This account concerns the Purple acid phosphatase N-terminal domain-containing protein from Paenibacillus and a nanobody directed at it, with residues numbered sequentially along each chain.

Target sequence: MAKDDYGNYVKSEVYKFTTLSLSEPLIITGVQAYSTGTTFTKFEWSTNHNATSALYFGVDPLNLDQTAITVEDGGTLHLAYADQLTPGTTYYYQVVAKDDYGNYVKSEVYKFTTLTENK

Starting nanobody sequence: QVQLVESGGGSVQPGESLRLSCQASGRLFSRTLMAWYRQAPGKQRELVARIFPDGDTTYGDSAWGRFTISRDNTRNTVYLQMTSLNVEDTAVYYCNGKGPSRSSGRGVEDYWGRGTQVTVSS

Modelled complex:
């Protein structure tokens, strides 16, 4: 439960990071859904330095219970997709990212709407 | 269990073309992002081309403008059409798939073929 500032927690019983967290904060930018179809969408976002990330989504903005398939991650450019979506449906999504220095951040919650089926 | 089997590699002269094929087993192909990677001796594996389940594509820097990835979901097959080949395209080409995990329900599974050799020499 305790602390996340430096990645160091207990000196005597775990390996420790003796370095302070670097001064550069982890920042998520450019979050968007694109190429959104009737049952499929892609997502992209950037981080200001190397990070691993995940994208959660759902129809309830207070309960993002599904996870997108991450395609490009671990660097500064990130790519994911979701399939088997319901047509004509608004989904909400949020990106989380973590770097090797212990920084953990979440984006705003965004939305996209799948296309309706023809006829 | 998903298996990926590449074919279509071989030896060609600079300027010639090859078409690689990757046959996938399994019912999740239409939901799987497919890709071609390559690895030359002594080099790191690099992305050549990627095709999403909806058919959209992206290309690695070395492939842009010369190679075309495509997929046929009815045949569970992904293709790489390579044109204007040069000696630096010599590598083992690997088929790759990323898709939903059946066993974990939320994970991403990463599937790899054994590779097919492409050799460009004069």
């Amino acid at each position: 439960m305790a602390k996340d500032d430096y990645g160091n927690y207990v000196k005597s019983e775990v390996y420790k990071f003796t370095t302070l967290s670097l001064s550069e904060p982890l920042i998520i930018t450019g979050v968007q859904a694109y190429s959104t179809g009737t049952t499929f969408t892609k997502f992209e976002w950037s981080t200001n330095h190397n990070a691993t990330s995940a994208l959660y989504f759902g129809v309830d903005p207070l309960n993002l219970d599904q996870t997108a398939i991450t395609v490009e991650d671990g660097g500064t450019l990130h790519l994911a997709y979701a399939d088997q979506l319901t047509p004509g449906t608004t989904y909400y999504y949020q990106v989380v990212a973590k770097d090797d220095y212990g920084n953990y951040v979440k984006s705003e919650v965004y939305k996209f709407t799948t296309l309706t089926e023809n006829k | 269990q998903v298996q990926l089997v590449e074919s279509g590699g071989g030896s060609v002269q600079p300027g010639e073309s090859l078409r690689l094929s990757c046959q996938a087993s399994g019912r999740l192909f239409s939901r799987t992002l497919m890709a071609w990677y390559r690895q030359a001796p002594g080099k790191q594996r690099e992305l050549v081309a990627r095709i999403f389940p909806d058919g959209d594509t992206t290309y690695g820097d070395s492939a842009w403008g010369r190679f075309t990835i495509s997929r046929d979901n009815t045949r569970n097959t992904v293709y790489l059409q390579m044109t204007s080949l040069n000696v630096e395209d010599t590598a083992v080409y690997y088929c790759n798939g990323k898709g939903p995990s059946r066993s974990s329900g939320r994970g991403v599974e990463d599937y790899w073929g054994r590779g097919t050799q492409v050799t460009v020499s004069s």

Every structure described here was computed, and every effect reported rests on how a structure prediction model scored the interface, not on a measurement.

Trial 1 combined Arg31Ala + Phe52Ser, and the calculation strongly disfavored the pair, so the starting design remained the parent. Arg31, in the first binding loop (CDR1), had formed a salt bridge with the target's Asp83, a side-chain hydrogen bond to its Gln84 and a backbone hydrogen bond to its Tyr81. Phe52, in CDR2, had lain against Phe40, Lys42, Val71 and Tyr81 of the target. Neither new residue could be placed with confidence. Alanine cannot supply arginine's charge, nor serine phenylalanine's aromatic surface, which may account for the loss, though the two effects could not be separated.

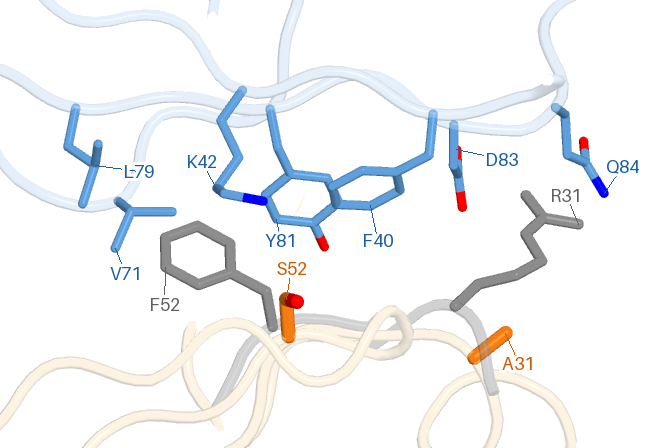
Arg31Ala + Phe52Ser, laid onto the earlier design's pose, with the old side chains in gray, the new ones in orange and target residues including Phe40, Val71, Tyr81, Asp83 and Gln84 in blue. Throughout, dashed lines are the polar contacts of just the one model drawn; the discussion ignores those that don't recur across predictions.

Trial 2 tested Asp54Val + Val108Tyr; the double variant was a poorer predicted binder and was not carried forward. In the parent, Asp54 of CDR2 touched the target's Phe40 and formed a salt bridge with its Lys42, while Val108 of CDR3 rested on its Ile69. The model gave no reliable position for either replacement. Valine has no charge to offer Lys42, a plausible contribution to the result, but the share due to Tyr108 remained unknown.

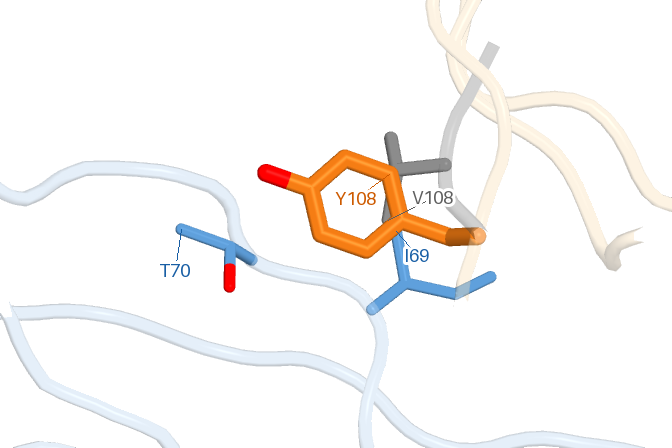
Val108Tyr beside Ile69 and Thr70 of the target.

Trial 3 introduced Phe52Tyr + Thr58Asp, which left predicted affinity about where it was, and the parent was kept. Tyr52 still lay against the target's Phe40, Lys42 and Tyr81 but no longer reached Val71. Asp58, also in CDR2, formed a salt bridge with Lys42, where Thr58 had made no steady contact. Elsewhere, the backbone hydrogen bond from the binder's Lys98 to Tyr81 disappeared. The new charge pair may have been offset by the contacts lost.

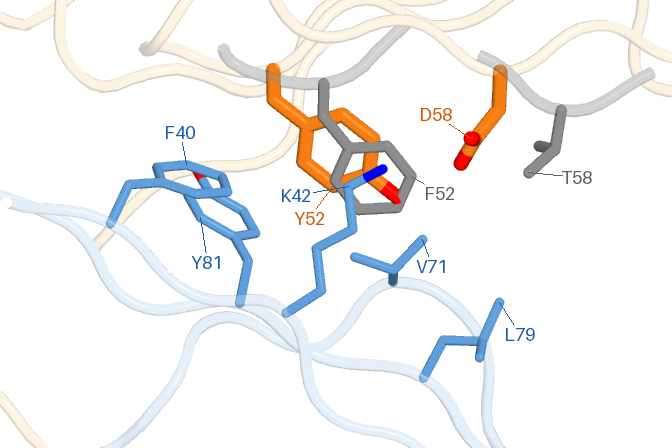
Phe52Tyr + Thr58Asp near Phe40, Lys42, Val71, Leu79 and Tyr81 of the target.

Trial 4 brought in Phe52Trp + Val108Ile, and the result was expected to be a stronger binder than the parent, which it replaced. Trp52 kept the contacts with the target's Lys42, Val71 and Tyr81, gave up Phe40 and added Leu79. Ile108 stayed on Ile69, as Val108 had, and the binder's Lys98 now also touched Val71. Tryptophan's larger aromatic surface probably suited this mostly hydrophobic patch, although the trial could not divide the gain between the two replacements.

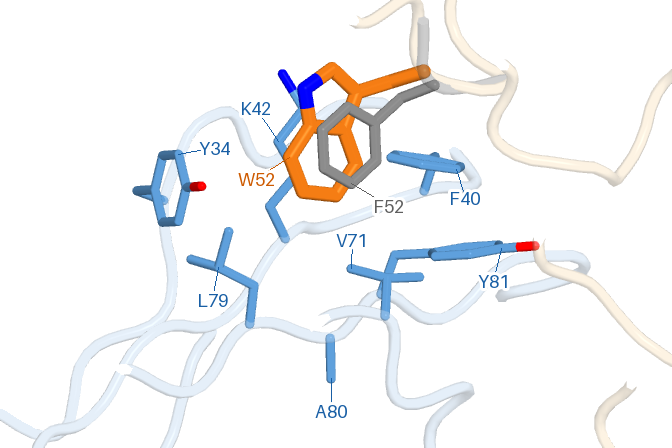
Phe52Trp among target residues including Lys42, Val71, Leu79 and Tyr81.

Trial 5 examined Arg31Asp + Pro53Met, for which predicted affinity was far lower; the parent from trial 4 stayed in place. Arg31 had retained its salt bridge with the target's Asp83, its contact with Gln84 and its backbone hydrogen bond to Tyr81. Pro53, in CDR2, had rested on Phe40 and Tyr81. Neither Asp31 nor Met53 settled into a trustworthy position. Asp31 would have set a negative charge where a positive one had faced Asp83, a likely source of repulsion, but the part played by Met53 was not isolated.

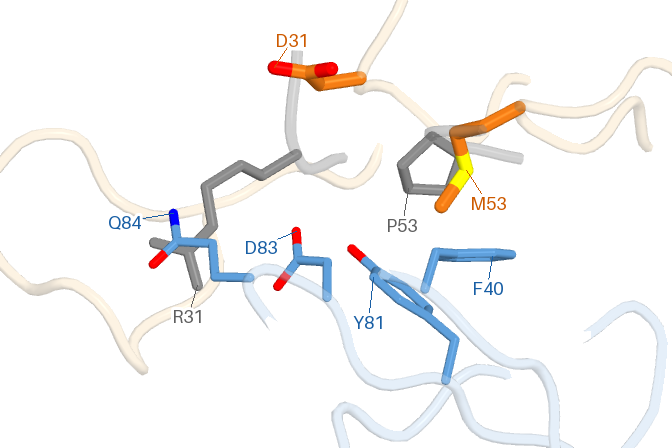
Arg31Asp + Pro53Met near Phe40, Tyr81, Asp83 and Gln84 of the target.

Trial 6 made the single replacement Arg31Gly, and it too was a far poorer predicted binder, so the parent did not change. Here nothing else had been altered, and the loss could be assigned to position 31. Glycine has no side chain with which to pair with the target's Asp83 or cover its Gln84, and the model no longer placed the residue confidently. The likeliest reason was the loss of arginine's charge and reach.

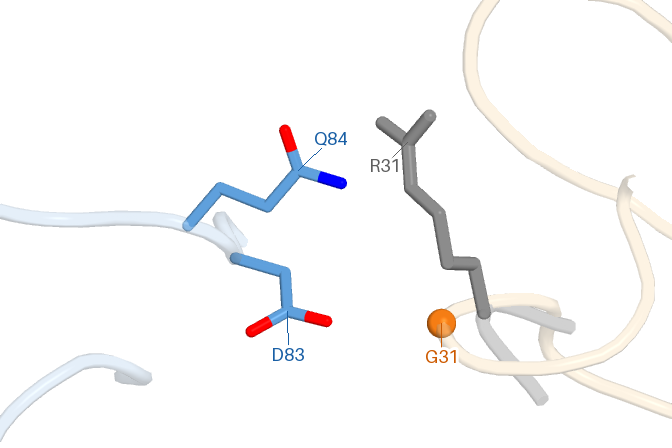
Arg31Gly near Asp83 and Gln84 of the target.

Trial 7 changed Thr32Ile + Lys98Ile, and the pair was disfavored by the calculation, leaving the parent as before. Thr32, in CDR1, had only grazed the target's Tyr81, and Ile32 did the same. At position 98, in CDR3, the lysine had lain against Val71; the isoleucine lost that contact, while its backbone formed a hydrogen bond to Tyr81. The backbone bond evidently did not make up the difference. Removal of lysine's long, charged side chain may have mattered, but the trial did not isolate it from the change at position 32.

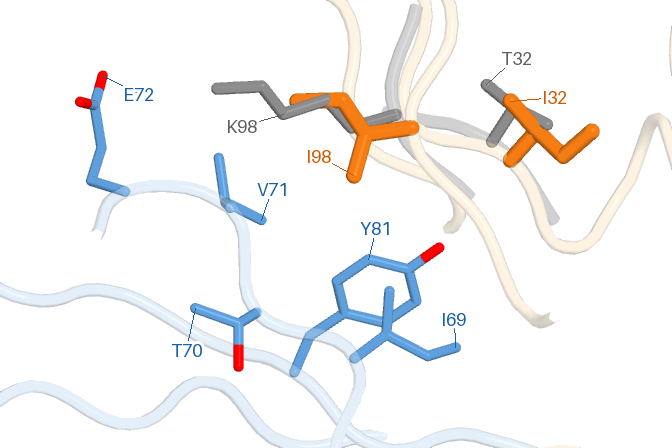
Thr32Ile + Lys98Ile near target residues including Thr70, Val71, Glu72 and Tyr81.

Trial 8 joined Arg31Tyr + Trp52Glu, a combination expected to be a much weaker binder, and it was set aside. The parent's Arg31 had paired with the target's Asp83, and its Trp52 had covered Lys42, Val71, Leu79 and Tyr81. With both replaced, neither position was modelled with confidence. Tyrosine could not restore the salt bridge, and glutamate placed a charge where the patch offered mainly hydrophobic and aromatic surface. Either change could have contributed to the drop.

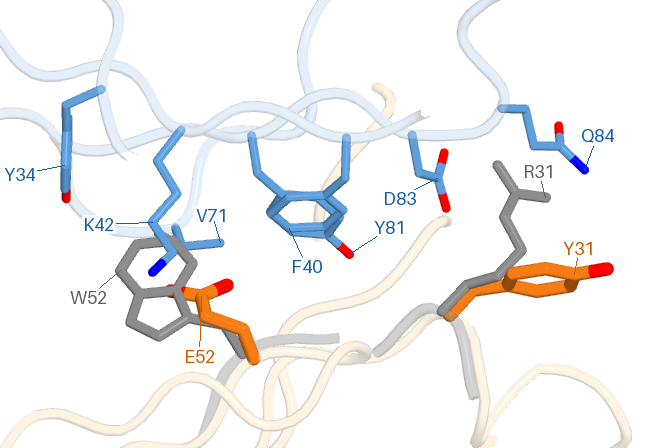
Arg31Tyr + Trp52Glu, laid onto the earlier design's pose, near target residues including Lys42, Val71, Tyr81, Asp83 and Gln84.

Trial 9 replaced one acid with another, Asp54Glu, and predicted affinity was lower; the parent was retained. Asp54 had touched the target's Phe40 without a salt bridge to Lys42 in this version of the design. Glu54 kept the contact with Phe40 and gained that salt bridge, yet fared worse. The listed contacts therefore did not explain the result. Since the charge was unchanged, the extra length of glutamate was the probable difference.

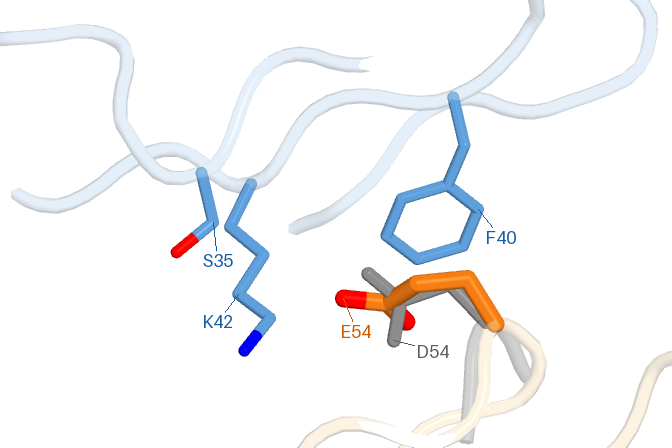
Asp54Glu near Ser35, Phe40 and Lys42 of the target.

Trial 10 tried Pro53Phe + Asp56Glu, and the calculation disfavored it by a large margin, so the parent again stood. Pro53 had lain against the target's Phe40 and Tyr81, and Asp56, farther along CDR2, had formed a salt bridge with Lys42. Neither replacement was confidently placed. Phe53 was aromatic and Glu56 kept the negative charge, so the general character of each new side chain was not enough; their greater size may have been poorly accommodated. Which of them did more harm was not resolved.

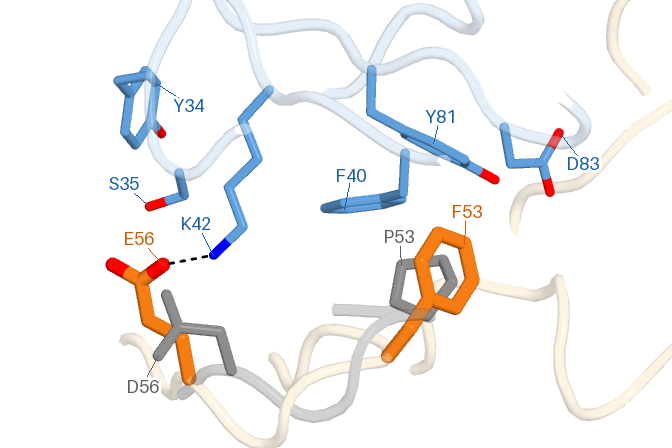
Pro53Phe + Asp56Glu near target residues including Phe40, Lys42, Tyr81 and Asp83.

Trial 11 made the single replacement Leu33Thr, which was a better predicted binder and became the new parent. Leu33, in CDR1, had rested on the target's Val71 and Tyr81. Thr33 kept the contact with Val71, and its backbone formed a hydrogen bond to Tyr81. The gain may have come from this exchange of a hydrophobic contact for a polar one. It belonged to position 33, the only residue altered.

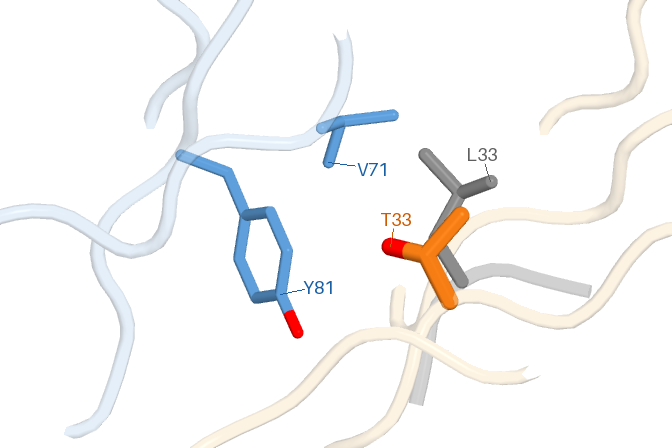
Leu33Thr beside Val71 and Tyr81 of the target.

Trial 12 altered the same position again, with Thr33Arg + Lys98Arg, and the pair was favored by the calculation and carried forward. Arg33 lay against the target's Val71 and Tyr81 but lost the backbone hydrogen bond that Thr33 had made. Lys98 had hydrogen-bonded through its side chain to the backbone of Val71; Arg98 instead bonded to both the backbone and the side chain of Thr70, while the backbone bond from position 98 to Tyr81 persisted. Arginine can form more hydrogen bonds than lysine, which may explain part of the gain. Nearby, the binder's Arg50 shifted its packing from Val71 to Glu72, and Ile108 lost a contact with Thr70. The two replacements were not tested apart.

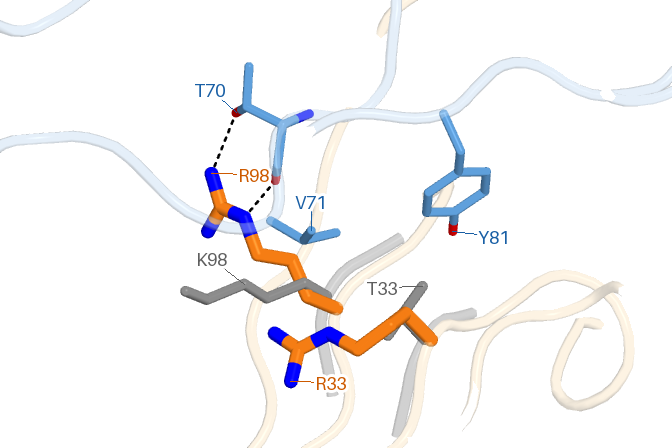
Thr33Arg + Lys98Arg near Thr70, Val71 and Tyr81 of the target.

Trial 13 combined Arg33Ala + Thr58Asp; predicted affinity was higher, and this design became the parent. Ala33 touched only the target's Tyr81, having given up Val71, and the binder's Arg50 moved back onto Val71 and off Glu72. Asp58 made no steady contact, unlike in trial 3. Two further interactions vanished: the salt bridge from the binder's Asp54 to Lys42 and the hydrogen bond from its Arg106 to the backbone of Asp65. On contacts alone, the improvement was not explained, and it could not be credited to either replacement.

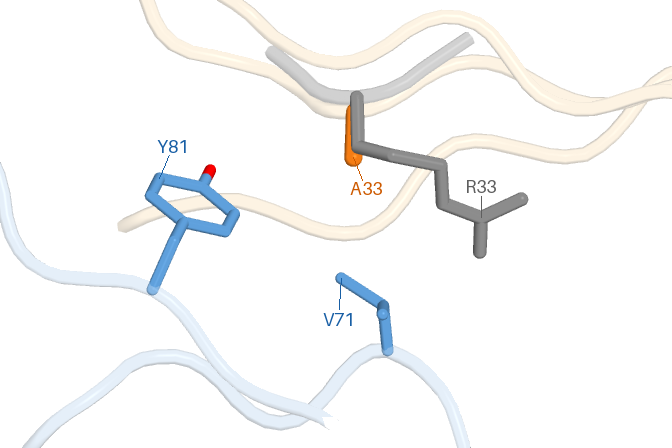
Arg33Ala beside Val71 and Tyr81 of the target.

Trial 14 tested Pro100Ile alone, and it was expected to be a far weaker binder, so it was not kept. Pro100, in CDR3, had rested on the target's Ile69, and Ile100 did so as well. What changed lay around it: the binder's Arg98 lost its hydrogen bond to the side chain of Thr70, and Arg106 lost one to Thr67, while Asp54 regained its salt bridge with Lys42. The loss of polar contacts in CDR3 may have outweighed the preserved hydrophobic one.

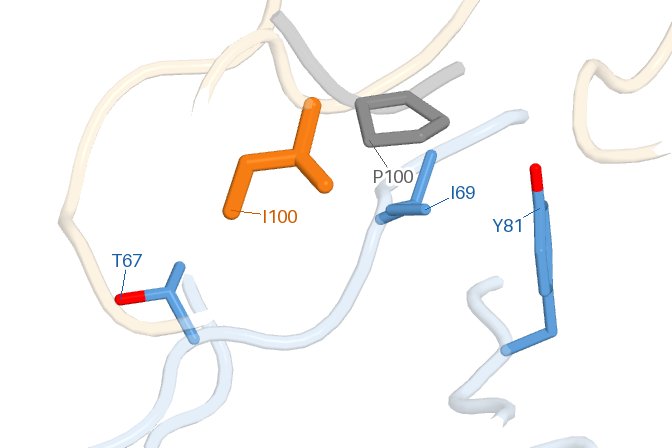
Pro100Ile near Thr67, Ile69 and Tyr81 of the target.

Trial 15 made the replacement Asp54Asn, a better predicted binder than the parent, whose place it took. Both residues touched the target's Phe40, and in this parent Asp54 was no longer paired with Lys42. Asparagine is close to aspartate in size but carries no charge. The likely benefit was the removal of a negative charge that had no partner here, with the contact on Phe40 left intact.

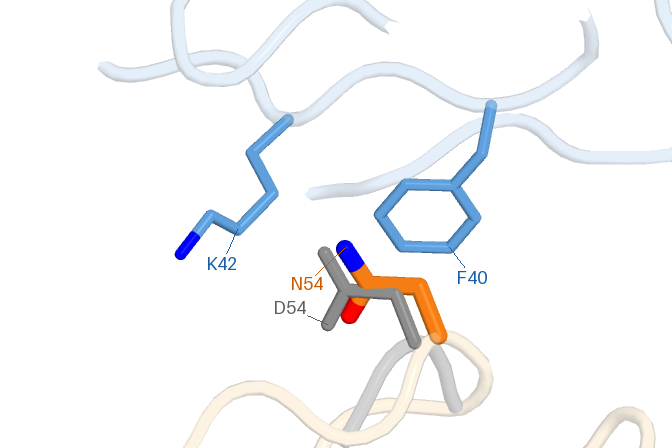
Asp54Asn near Phe40 and Lys42 of the target.

Trial 16 changed Gly99Ala, and predicted affinity was lower; the parent was unchanged. Position 99, in CDR3, only brushed the target's Ile69 and Tyr81, and it did so with either residue. The contacts thus gave no reason for the decline. Alanine is only slightly larger than glycine, so the space at this point may have been tight.

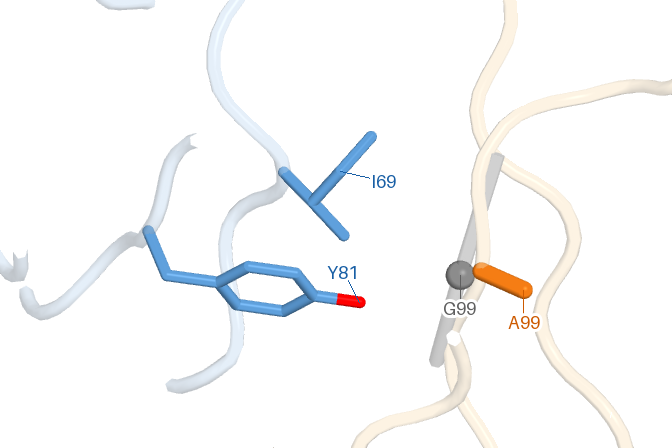
Gly99Ala beside Ile69 and Tyr81 of the target.

Trial 17 paired Ala33Ile + Trp52Phe, which was a much poorer predicted binder and was dropped. Ile33 reached more of the target than Ala33 had, touching Ile69 and Val71 as well as Tyr81. Phe52 kept Lys42, Leu79 and Tyr81 but lost Val71. At the same time, the binder's Arg50 lost its side-chain hydrogen bond to the backbone of Val71, and Arg98 lost its backbone hydrogen bond to Tyr81. Added hydrophobic contact apparently did not compensate for these polar losses, though the two replacements remained entangled.

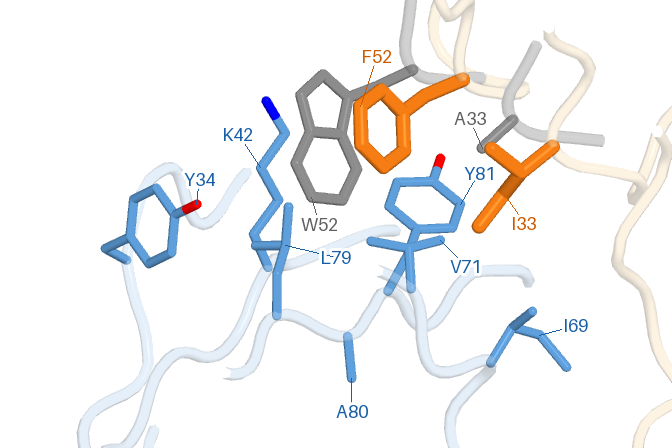
Ala33Ile + Trp52Phe near target residues including Lys42, Ile69, Val71, Leu79 and Tyr81.

Trial 18 introduced Arg31Val + Asp56Leu, and the calculation disfavored the pair strongly, so the parent was retained. Arg31 had bridged to the target's Asp83 and hydrogen-bonded to Gln84, and Asp56 had bridged to Lys42. Valine and leucine carry no charge and could replace neither salt bridge, and neither was placed with confidence. The loss of both charge pairs was the probable cause, in proportions that could not be determined.

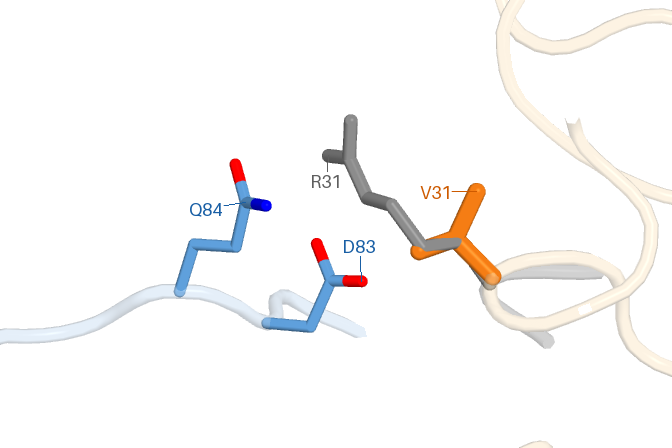
Arg31Val, laid onto the earlier design's pose, near Asp83 and Gln84 of the target.

The best design overall was therefore the one reached in trial 15. It differed from the starting nanobody by Leu33Ala, Phe52Trp, Asp54Asn, Thr58Asp, Lys98Arg and Val108Ile, and it was a far better predicted binder, with a confidently modelled interface.

Best nanobody sequence: QVQLVESGGGSVQPGESLRLSCQASGRLFSRTAMAWYRQAPGKQRELVARIWPNGDTDYGDSAWGRFTISRDNTRNTVYLQMTSLNVEDTAVYYCNGRGPSRSSGRGIEDYWGRGTQVTVSS

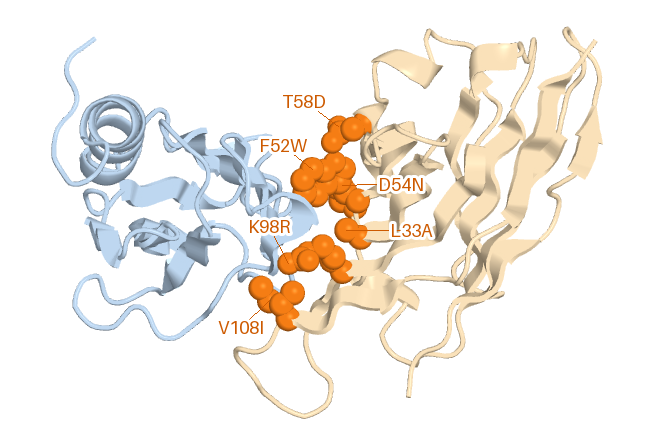
The whole final complex, with the target in pale blue, the binder in pale orange and the side chains that differ from the start as orange spheres.

Taken together, the predictions favored a binder that met this target with charge at the edges and aromatic surface between. Arginine at position 31 was the clearest requirement: it faced the target's Asp83 and Gln84, its removal alone was costly, and every other variant that lacked it also fell far behind. Position 52 favored a large aromatic side chain against Lys42, Val71, Leu79 and Tyr81. Tryptophan was present in the best design, tyrosine had been neutral in its pair, and serine and glutamate appeared only in variants that did badly.

Around that centre, the predictions supported keeping Pro53 against Phe40 and Tyr81, and Asp56 opposite Lys42, though both were altered only in company. At position 54, asparagine was preferred to aspartate, and lengthening the acid to glutamate was unfavorable even with a salt bridge gained. Arg50, never replaced, held Val71 and Glu72 in the final model. In CDR3, arginine at 98 appeared suited to Thr70, with isoleucine there a doubtful choice; Pro100 and Gly99 were best left alone, and isoleucine at 108 was compatible with Ile69.

Position 33 was more permissive. Threonine improved on leucine by itself, and arginine and then alanine arrived in pairs that improved further, whereas isoleucine came in a pair that failed. Aspartate at 58 was acceptable, but its benefit was unproven. The predictions thus advised against removing the charges at 31 and 56, against putting small or acidic residues at 52, and against judging a replacement by its number of contacts, since several variants kept or gained contacts and were still expected to bind less well.